# A nanobody against glycinamide ribonucleotide synthetase

Our target is glycinamide ribonucleotide synthetase from Candidatus Portnoybacteria, possibly just one domain of it.

Target: MALEGKLDIAQIEWDERPALSVVMASDGYPGSYIKGFPISGINDAEKIGAFIFHAGTKKDEKGNTITDGGRVLGITALGNYLKEAREIAYTAVKKISWKGCFHRTDIGLEE

Starting nanobody, numbered sequentially along the chain: DVQLVESGGGLVQPGGSLRLSCAASESIASILALAWYRQGPGEQRELVAVILGRSRTLYADSVKGRFTISRDNAKNMVYLLMSNLRPEDTAVYYCNRGNAEPWGQGTQVTVSS

Predicted structure:
């Protein structure tokens, strides 16, 4: 009896694990907002296991990532269940900051 | 330990198509996420597409509907099919397992008339 082998097979059968995406935006979007705030924590968020999609970002003259749009970053995470994906995504979001950073806190909640 | 080698880039006209390939040195069957990144002139390297598990895909807004990521675990290959290419798609394209060292040399895609 290969209990570990059955666990490996069960993990393979869950190849399409839930994913959850959270958008991080500039304060005031879609209205007026300020650009150019330095963003910290992107690498730390990636270490959590999240995928970071850049939208409204650019490099400054020193090579630092700064905000340059209303929608700034998309954070996507996987989990075995939606609740796990949500936990990973919001943990990653908490690693990322800039002045005026905004995101929805209710993504992936179901009852 | 897995090394990923990009190929298939080249010069292409606007509106054209190109398929990038990423050859893995070891089995990718157990790798949950594989991705393509790109770095344009004067820009940071950014995520373009990711394949999660066997078939779930996510794309940057700038390429949705034009690019398709896929994987062939039996051949240890990842692909990026690019269609309706635009000059702003000009970049060095990299294959990676999650923004992690080491990065390959990448493959240059140039879209110009």
């Amino acid at each position: 009896m290969a209990l570990e082998g059955k666990l490996d097979i069960a993990q393979i059968e869950w190849d399409e694990r839930p994913a959850l995406s959270v958008v991080m935006a500039s304060d005031g979007y879609p209205g007026s907002y300020i650009k150019g705030f330095p963003i910290s924590g992107i690498n730390d968020a990636e270490k959590i296991g999240a995928f970071i999609f850049h939208a409204g970002t650019k490099k400054d003259e020193k090579g630092n990532t700064i905000t340059d749009g209303g929608r700034v970053l998309g954070i996507t995470a996987l989990g075995n269940y939606l609740k796990e994906a949500r936990e990973i995504a919001y943990t990653a979001v908490k690693k990322i900051s800039w002045k005026g950073c905004f995101h929805r806190t209710d993504i992936g909640l179901e009852e | 330990d897995v090394q990923l080698v990009e190929s298939g880039g080249g010069l292409v006209q606007p509106g054209g198509s190109l398929r990038l390939s990423c050859a893995a040195s070891e089995s990718i069957a157990s790798i949950l996420a594989l991705a393509w990144y790109r770095q344009g002139p004067g820009e940071q390297r950014e995520l373009v597409a990711v394949i999660l598990g066997r078939s779930r895909t996510l794309y940057a807004d700038s390429v949705k509907g034009r690019f398709t990521i896929s994987r062939d675990n039996a051949k240890n290959m990842v692909y990026l099919l690019m269609s309706n290419l635009r000059p702003e798609d000009t970049a060095v394209y990299y294959c990676n397992r999650g923004n992690a060292e080491p990065w390959g040399q990448g493959t240059q895609v140039t879209v110009s008339s």

Every structure and outcome here is computed rather than measured, with effects judged by comparing predicted interfaces.

## CDR2 and its neighbours

We begin with binder Arg56 to Gly, in CDR2. Bearing this swap, the binder is predicted to bind less strongly. The arginine hydrogen-bonds to the backbone of target Arg17, whereas the glycine variant cannot be placed reliably. That bond may not be the whole story, since glycine can also loosen a loop.

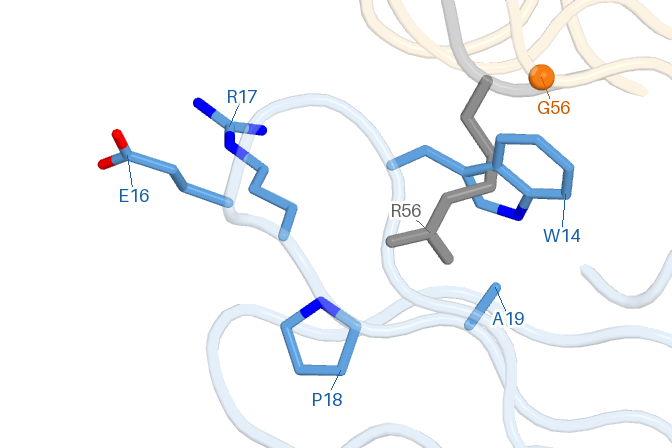
Binder Arg56 to Gly near target Arg17 and Pro18, with the old side chain gray, the new one orange and target residues blue. Only one of the repeated predictions is pictured each time, with dashes for its possible hydrogen bonds; the text counts only contacts that most of the models share.

Next we pair Arg54 to Lys with Leu58 to Asn, both in CDR2. The predicted consequence is preserved binding. Lysine only grazes target Asp15, which arginine rests against, and asparagine keeps target Phe53 but loses Thr76. In the framework, binder Asp61 gains a backbone hydrogen bond with target His54 while binder Gln44 loses its hydrogen bonds, so gains and losses may cancel.

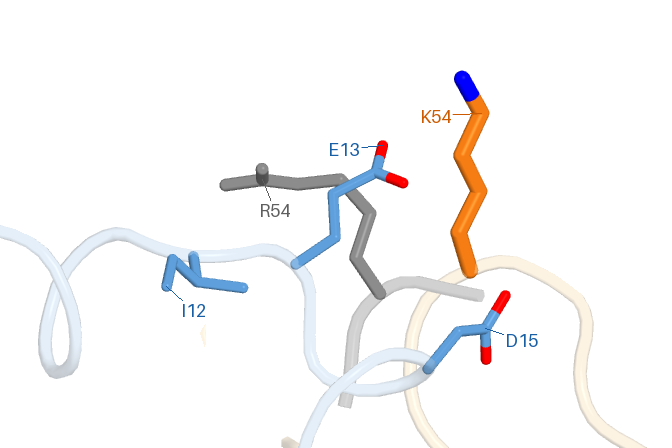
Binder Arg54 to Lys near target Glu13 and Asp15.

Now take Val50 to Leu and Arg56 to Glu, again in CDR2. With these, the binder likely ranks alongside the running best. The pose shifts, and leucine touches target Phe53 as well as the Phe51 that valine meets. Glutamate finds no lasting partner, so the bond from position 56 appears dispensable, at least in this pairing.

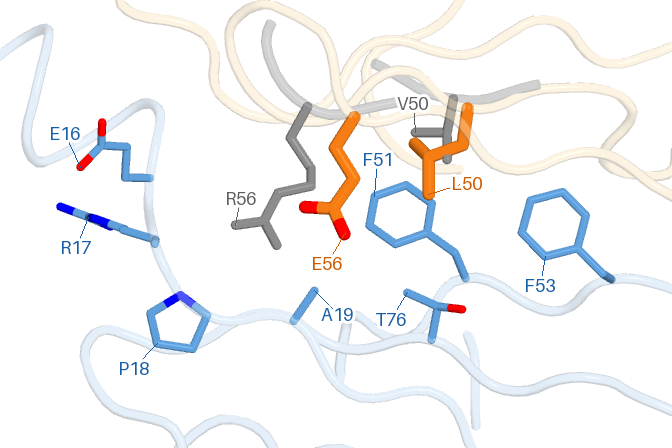
Binder Val50 to Leu and Arg56 to Glu, with target Arg17, Phe51 and Phe53.

We try Val50 to Tyr together with Gly98 to Phe in CDR3. The expected effect on affinity is strongly detrimental. Valine lies against target Phe51 and glycine has no regular contact, but with both rings added no dependable pose emerges. Crowding is plausible, though we cannot blame either swap alone.

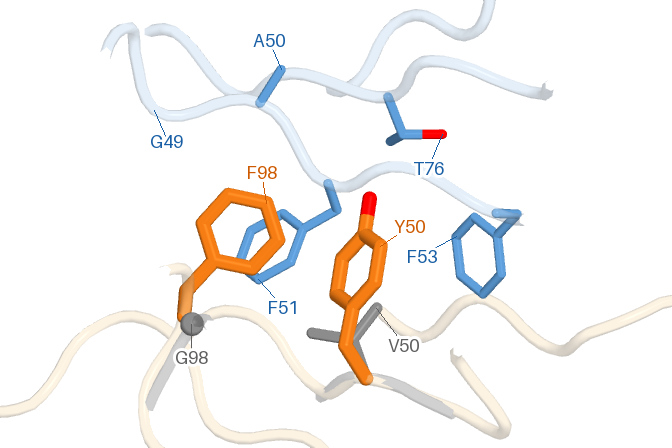
Binder Val50 to Tyr and Gly98 to Phe, laid onto the earlier pose near target Phe51 and Phe53.

Staying in CDR3, we change Asn99 to Phe. This variant's affinity is estimated to be close to that of the running best. Asparagine hydrogen-bonds to Glu46 on a target helix. In a shifted pose, the ring lies against that glutamate and target Lys47, perhaps making up in surface what it loses in polar bonding.

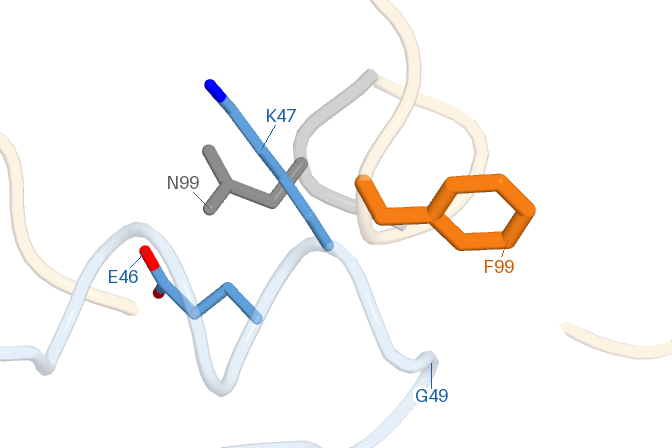
Binder Asn99 to Phe near target Glu46 and Lys47, with the old binder laid onto the new pose.

Here is Arg54 to Lys on its own. In the prediction, this binder performs like the running best. Lysine keeps the positive charge but lets go of target Asp15, which suggests that this particular contact contributes little.

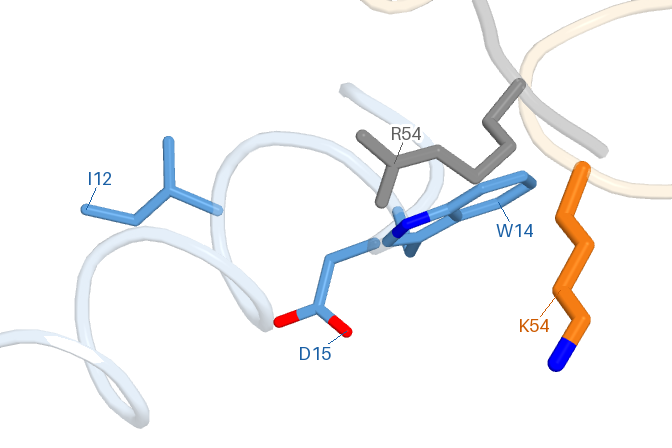
Binder Arg54 to Lys beside target Trp14 and Asp15.

Then comes Leu58 to Phe. Bearing it, the binder is predicted to bind with unchanged strength. The ring retains leucine's contacts with target Phe53 and Thr76 and adds Ala19, while binder Leu32 and Asn99 lose some packing. There seems to be room for a larger hydrophobic group, without a net reward.

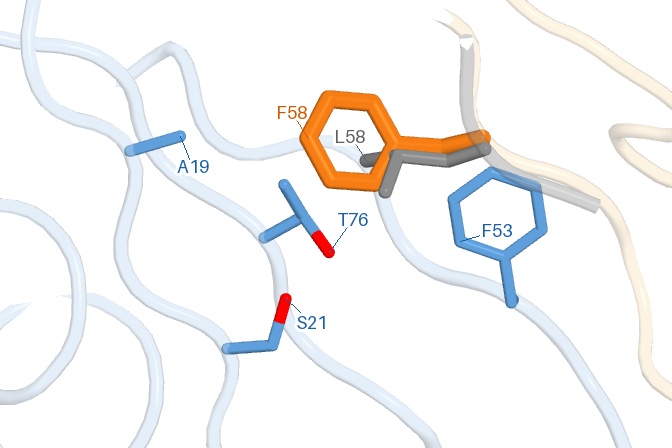
Binder Leu58 to Phe among target Ala19, Phe53 and Thr76.

## CDR1 and the surface around target Leu78

We combine Ala33 to Ser in CDR1 with Leu52 to Trp in CDR2. The computed consequence is preserved binding. Serine sits against target Phe51 just as alanine does. Tryptophan keeps leucine's contact with target Leu78 but exchanges Phe51 for Ala19, apparently an even trade.

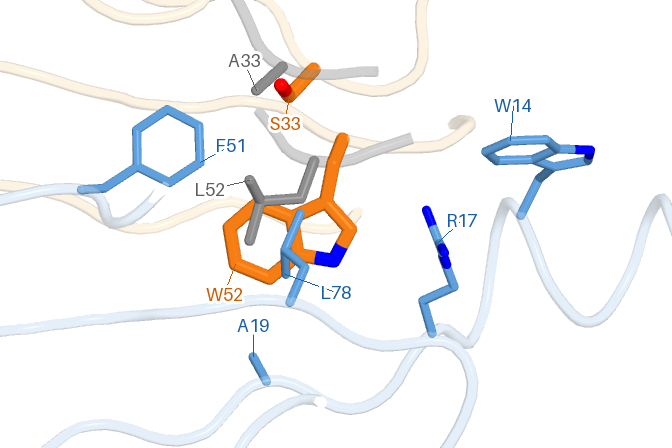
Binder Ala33 to Ser and Leu52 to Trp near target Ala19, Phe51 and Leu78.

Next door in CDR1 is Leu32 to Tyr. With it, the binder likely ranks above the running best. Leucine simply leans on target Arg17. Tyrosine does that too, hydrogen-bonds to its backbone and extends to target Leu78. A flat ring suits both an arginine side chain and a hydrophobic neighbour, which may outweigh the contacts lost elsewhere with target His54 and Phe51. We carry Tyr32 forward.

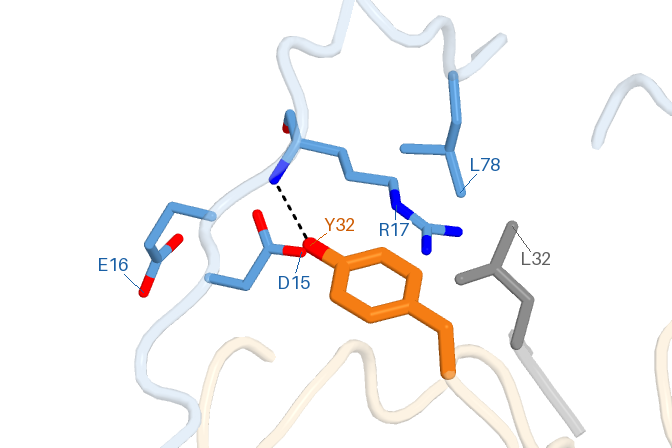
Binder Leu32 to Tyr beside target Arg17 and Leu78.

From that design we make Tyr32 to Phe. No effect on affinity is expected. Without the hydroxyl the hydrogen bond goes, yet the ring still covers target Arg17 and Leu78 and also touches Asp15. We can infer that the ring supplies most of the benefit. Tyr32 stays.

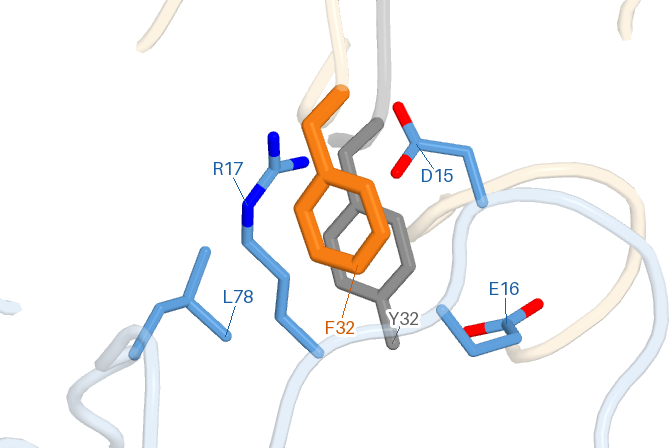
Binder Tyr32 to Phe with target Asp15, Arg17 and Leu78.

## The strand face around target Phe53

The same change further along is Tyr59 to Phe, in CDR2. Its affinity is estimated to be close to that of the running best. Either ring only brushes target Phe53, and the hydroxyl seems to matter little.

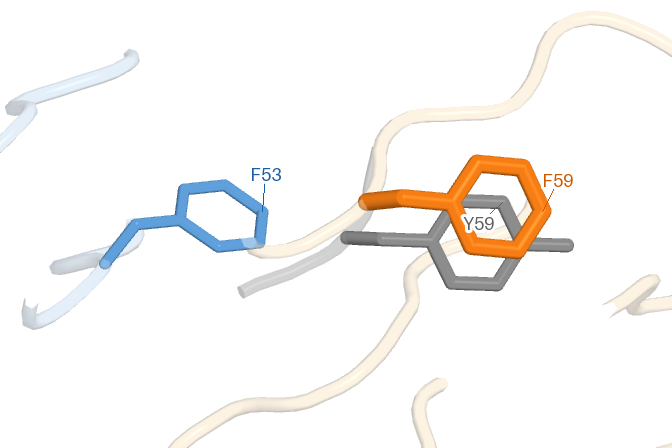
Binder Tyr59 to Phe near target Phe53.

We return to the preceding position with Leu58 to Val. This binder is predicted to underperform the running best. Leucine spans target Phe53 and Thr76, while the shorter valine touches only Phe53, probably leaving part of the surface uncovered.

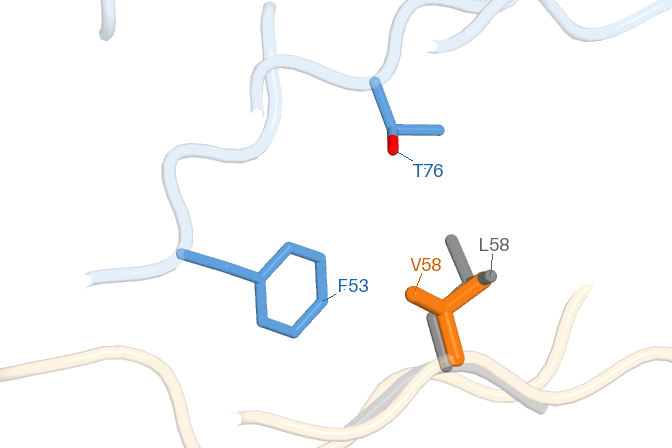
Binder Leu58 to Val facing target Phe53 and Thr76.

Now consider Leu58 to Ala. Bearing this swap, the binder is predicted to bind less strongly. Target Thr76 is again out of reach, and neither a salt bridge from binder Arg54 to target Asp15 nor a backbone bond from binder Asp61 to target His54 makes up the difference. Reach seems to matter, although asparagine lost Thr76 without a net cost, in a different background and alongside another swap.

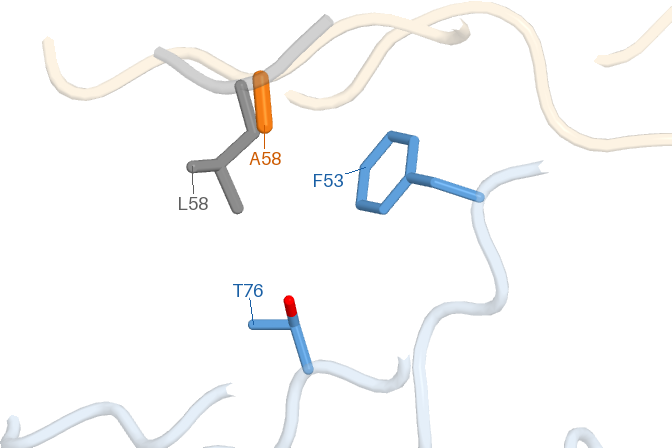
Binder Leu58 to Ala facing target Phe53 and Thr76.

On the same face we try Val50 to Asn. The predicted consequence is greatly weakened binding. In the running best, valine nestles against target Phe51 and Phe53; with asparagine, the pose becomes uncertain. An amide probably fares badly against these rings, where it would shed water without finding hydrogen-bond partners.

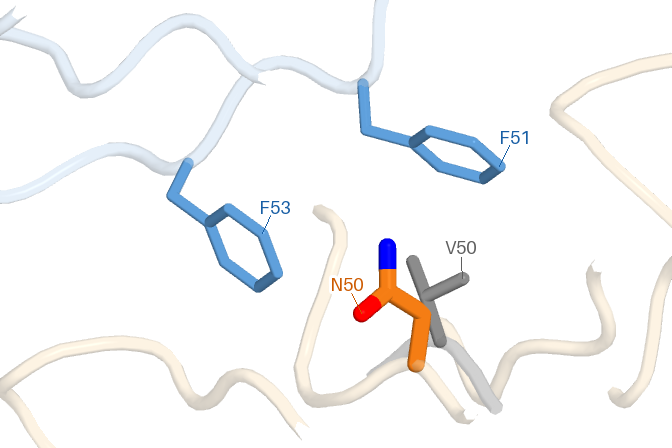
Binder Val50 to Asn near target Phe51 and Phe53.

Our next swap is Leu58 to Met. With it, the binder likely ranks above the running best. Methionine touches target Phe53 and Thr76 just as leucine does, so its own contacts do not explain the gain. Its flexible chain may let the framework settle: binder Glu46 gains a salt bridge with target Lys59, and binder Asp61 a backbone bond with target His54. We carry Met58 forward with Tyr32.

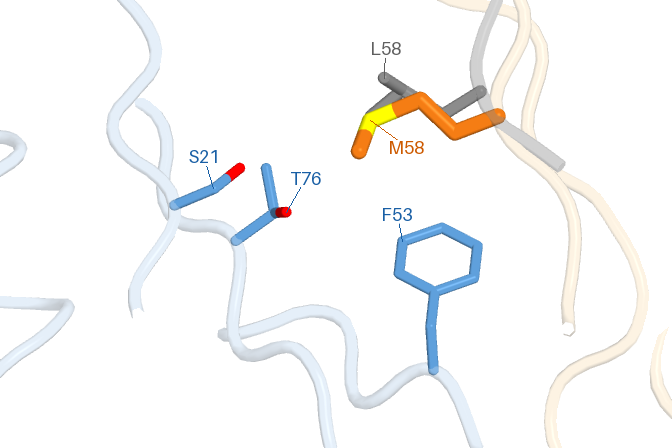
Binder Leu58 to Met among target Ser21, Phe53 and Thr76.

Beside it, we change Tyr59 to Ile. The expected effect on affinity is strongly detrimental. Both residues merely skim target Phe53, but binder Arg56 loses its bond to target Arg17, and binder Asp61 loses its links to target His54 and Arg71. Since phenylalanine is tolerated, an aromatic ring here may support the binder's local shape.

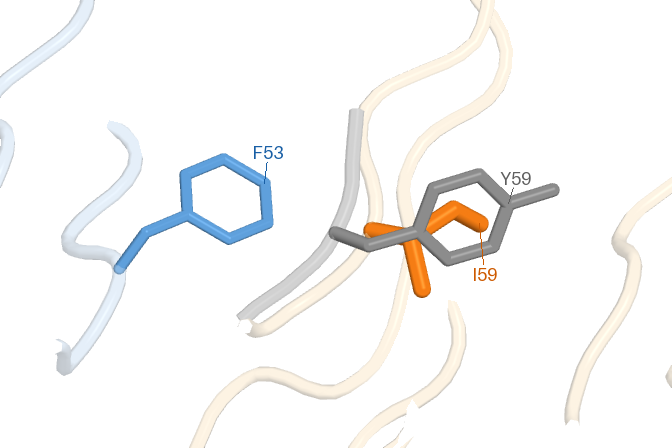
Binder Tyr59 to Ile near target Phe53.

## The acidic loop at target Asp15 and Glu16

Here we make Arg54 to Phe. Its affinity is estimated to be far lower than that of the running best. Arginine makes only glancing contact with target Gln11 and Asp15, whereas phenylalanine lies against Gln11 and bonds through its backbone to Asp15. Those contacts do not explain the drop. Given that lysine is tolerated, a flexible positive side chain may suit this acidic neighbourhood.

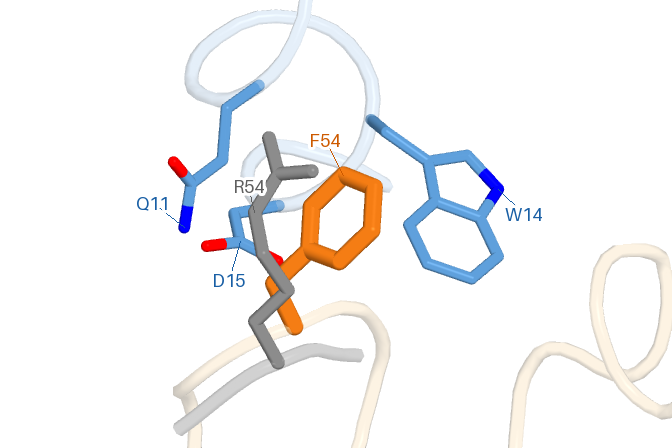
Binder Arg54 to Phe near target Gln11, Trp14 and Asp15.

We pair Gly53 to Arg in CDR2 with Ala100 to Val in CDR3. This binder is predicted to outperform the running best. Glycine hardly reaches target Asp15, while arginine forms a salt bridge with target Glu16. Position 100 has no lasting contact before or after. Binder Asn99 gains a hydrogen bond to target Asn43, though binder Arg56 releases target Arg17 and binder Asp61 releases target Arg71. The new charge pair is a plausible cause, but neither swap is tested alone. We keep both.

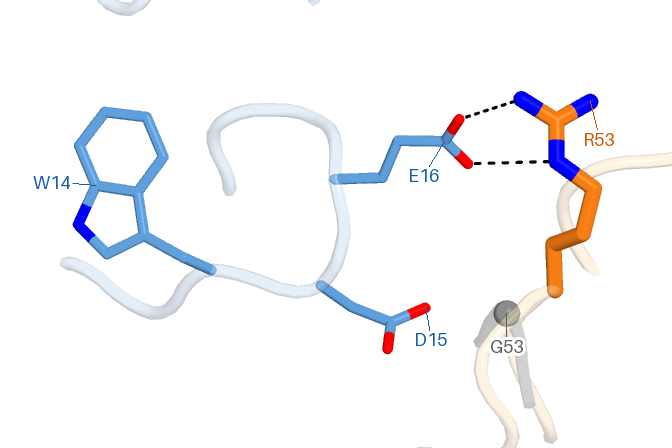
Binder Gly53 to Arg beside target Asp15 and Glu16.

## What this target asks of a binder

The best design overall carries Tyr32, Arg53, Met58 and Val100. It is predicted to bind far better than the starting nanobody, with moderate confidence in the modelled interface.

Final nanobody: DVQLVESGGGLVQPGGSLRLSCAASESIASIYALAWYRQGPGEQRELVAVILRRSRTMYADSVKGRFTISRDNAKNMVYLLMSNLRPEDTAVYYCNRGNVEPWGQGTQVTVSS

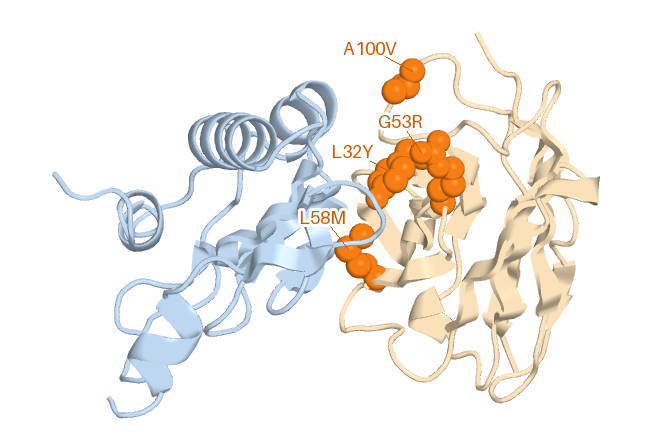
The final complex, with the target pale blue, the binder pale orange and side chains that differ from the start as orange spheres.

The predictions favor hydrophobic cover over the target's Phe51, Phe53, Thr76 and Leu78, supplied by binder Ala33, Leu47, Val50, Leu52 and Met58. Position 50 suits an aliphatic side chain, and position 58 a long hydrophobic one, with methionine the best of those tried. They also favor aromatic rings at binder position 32, against target Arg17 and Leu78, and at 59, probably for support.

Around that core they favor polar partners: positive side chains at binder positions 53 and 54 beside the acidic loop, with the evidence for 53 coming from a paired swap. In the final model, binder Gln44, Glu46 and Asp61 hold target Thr65, Lys59 and His54, while binder Asn99 bonds to the target helix.

The predictions argue against asparagine at binder position 50, bulky rings at 50 and 98 together, phenylalanine at 54, glycine at 56, valine or alanine at 58, and isoleucine at 59.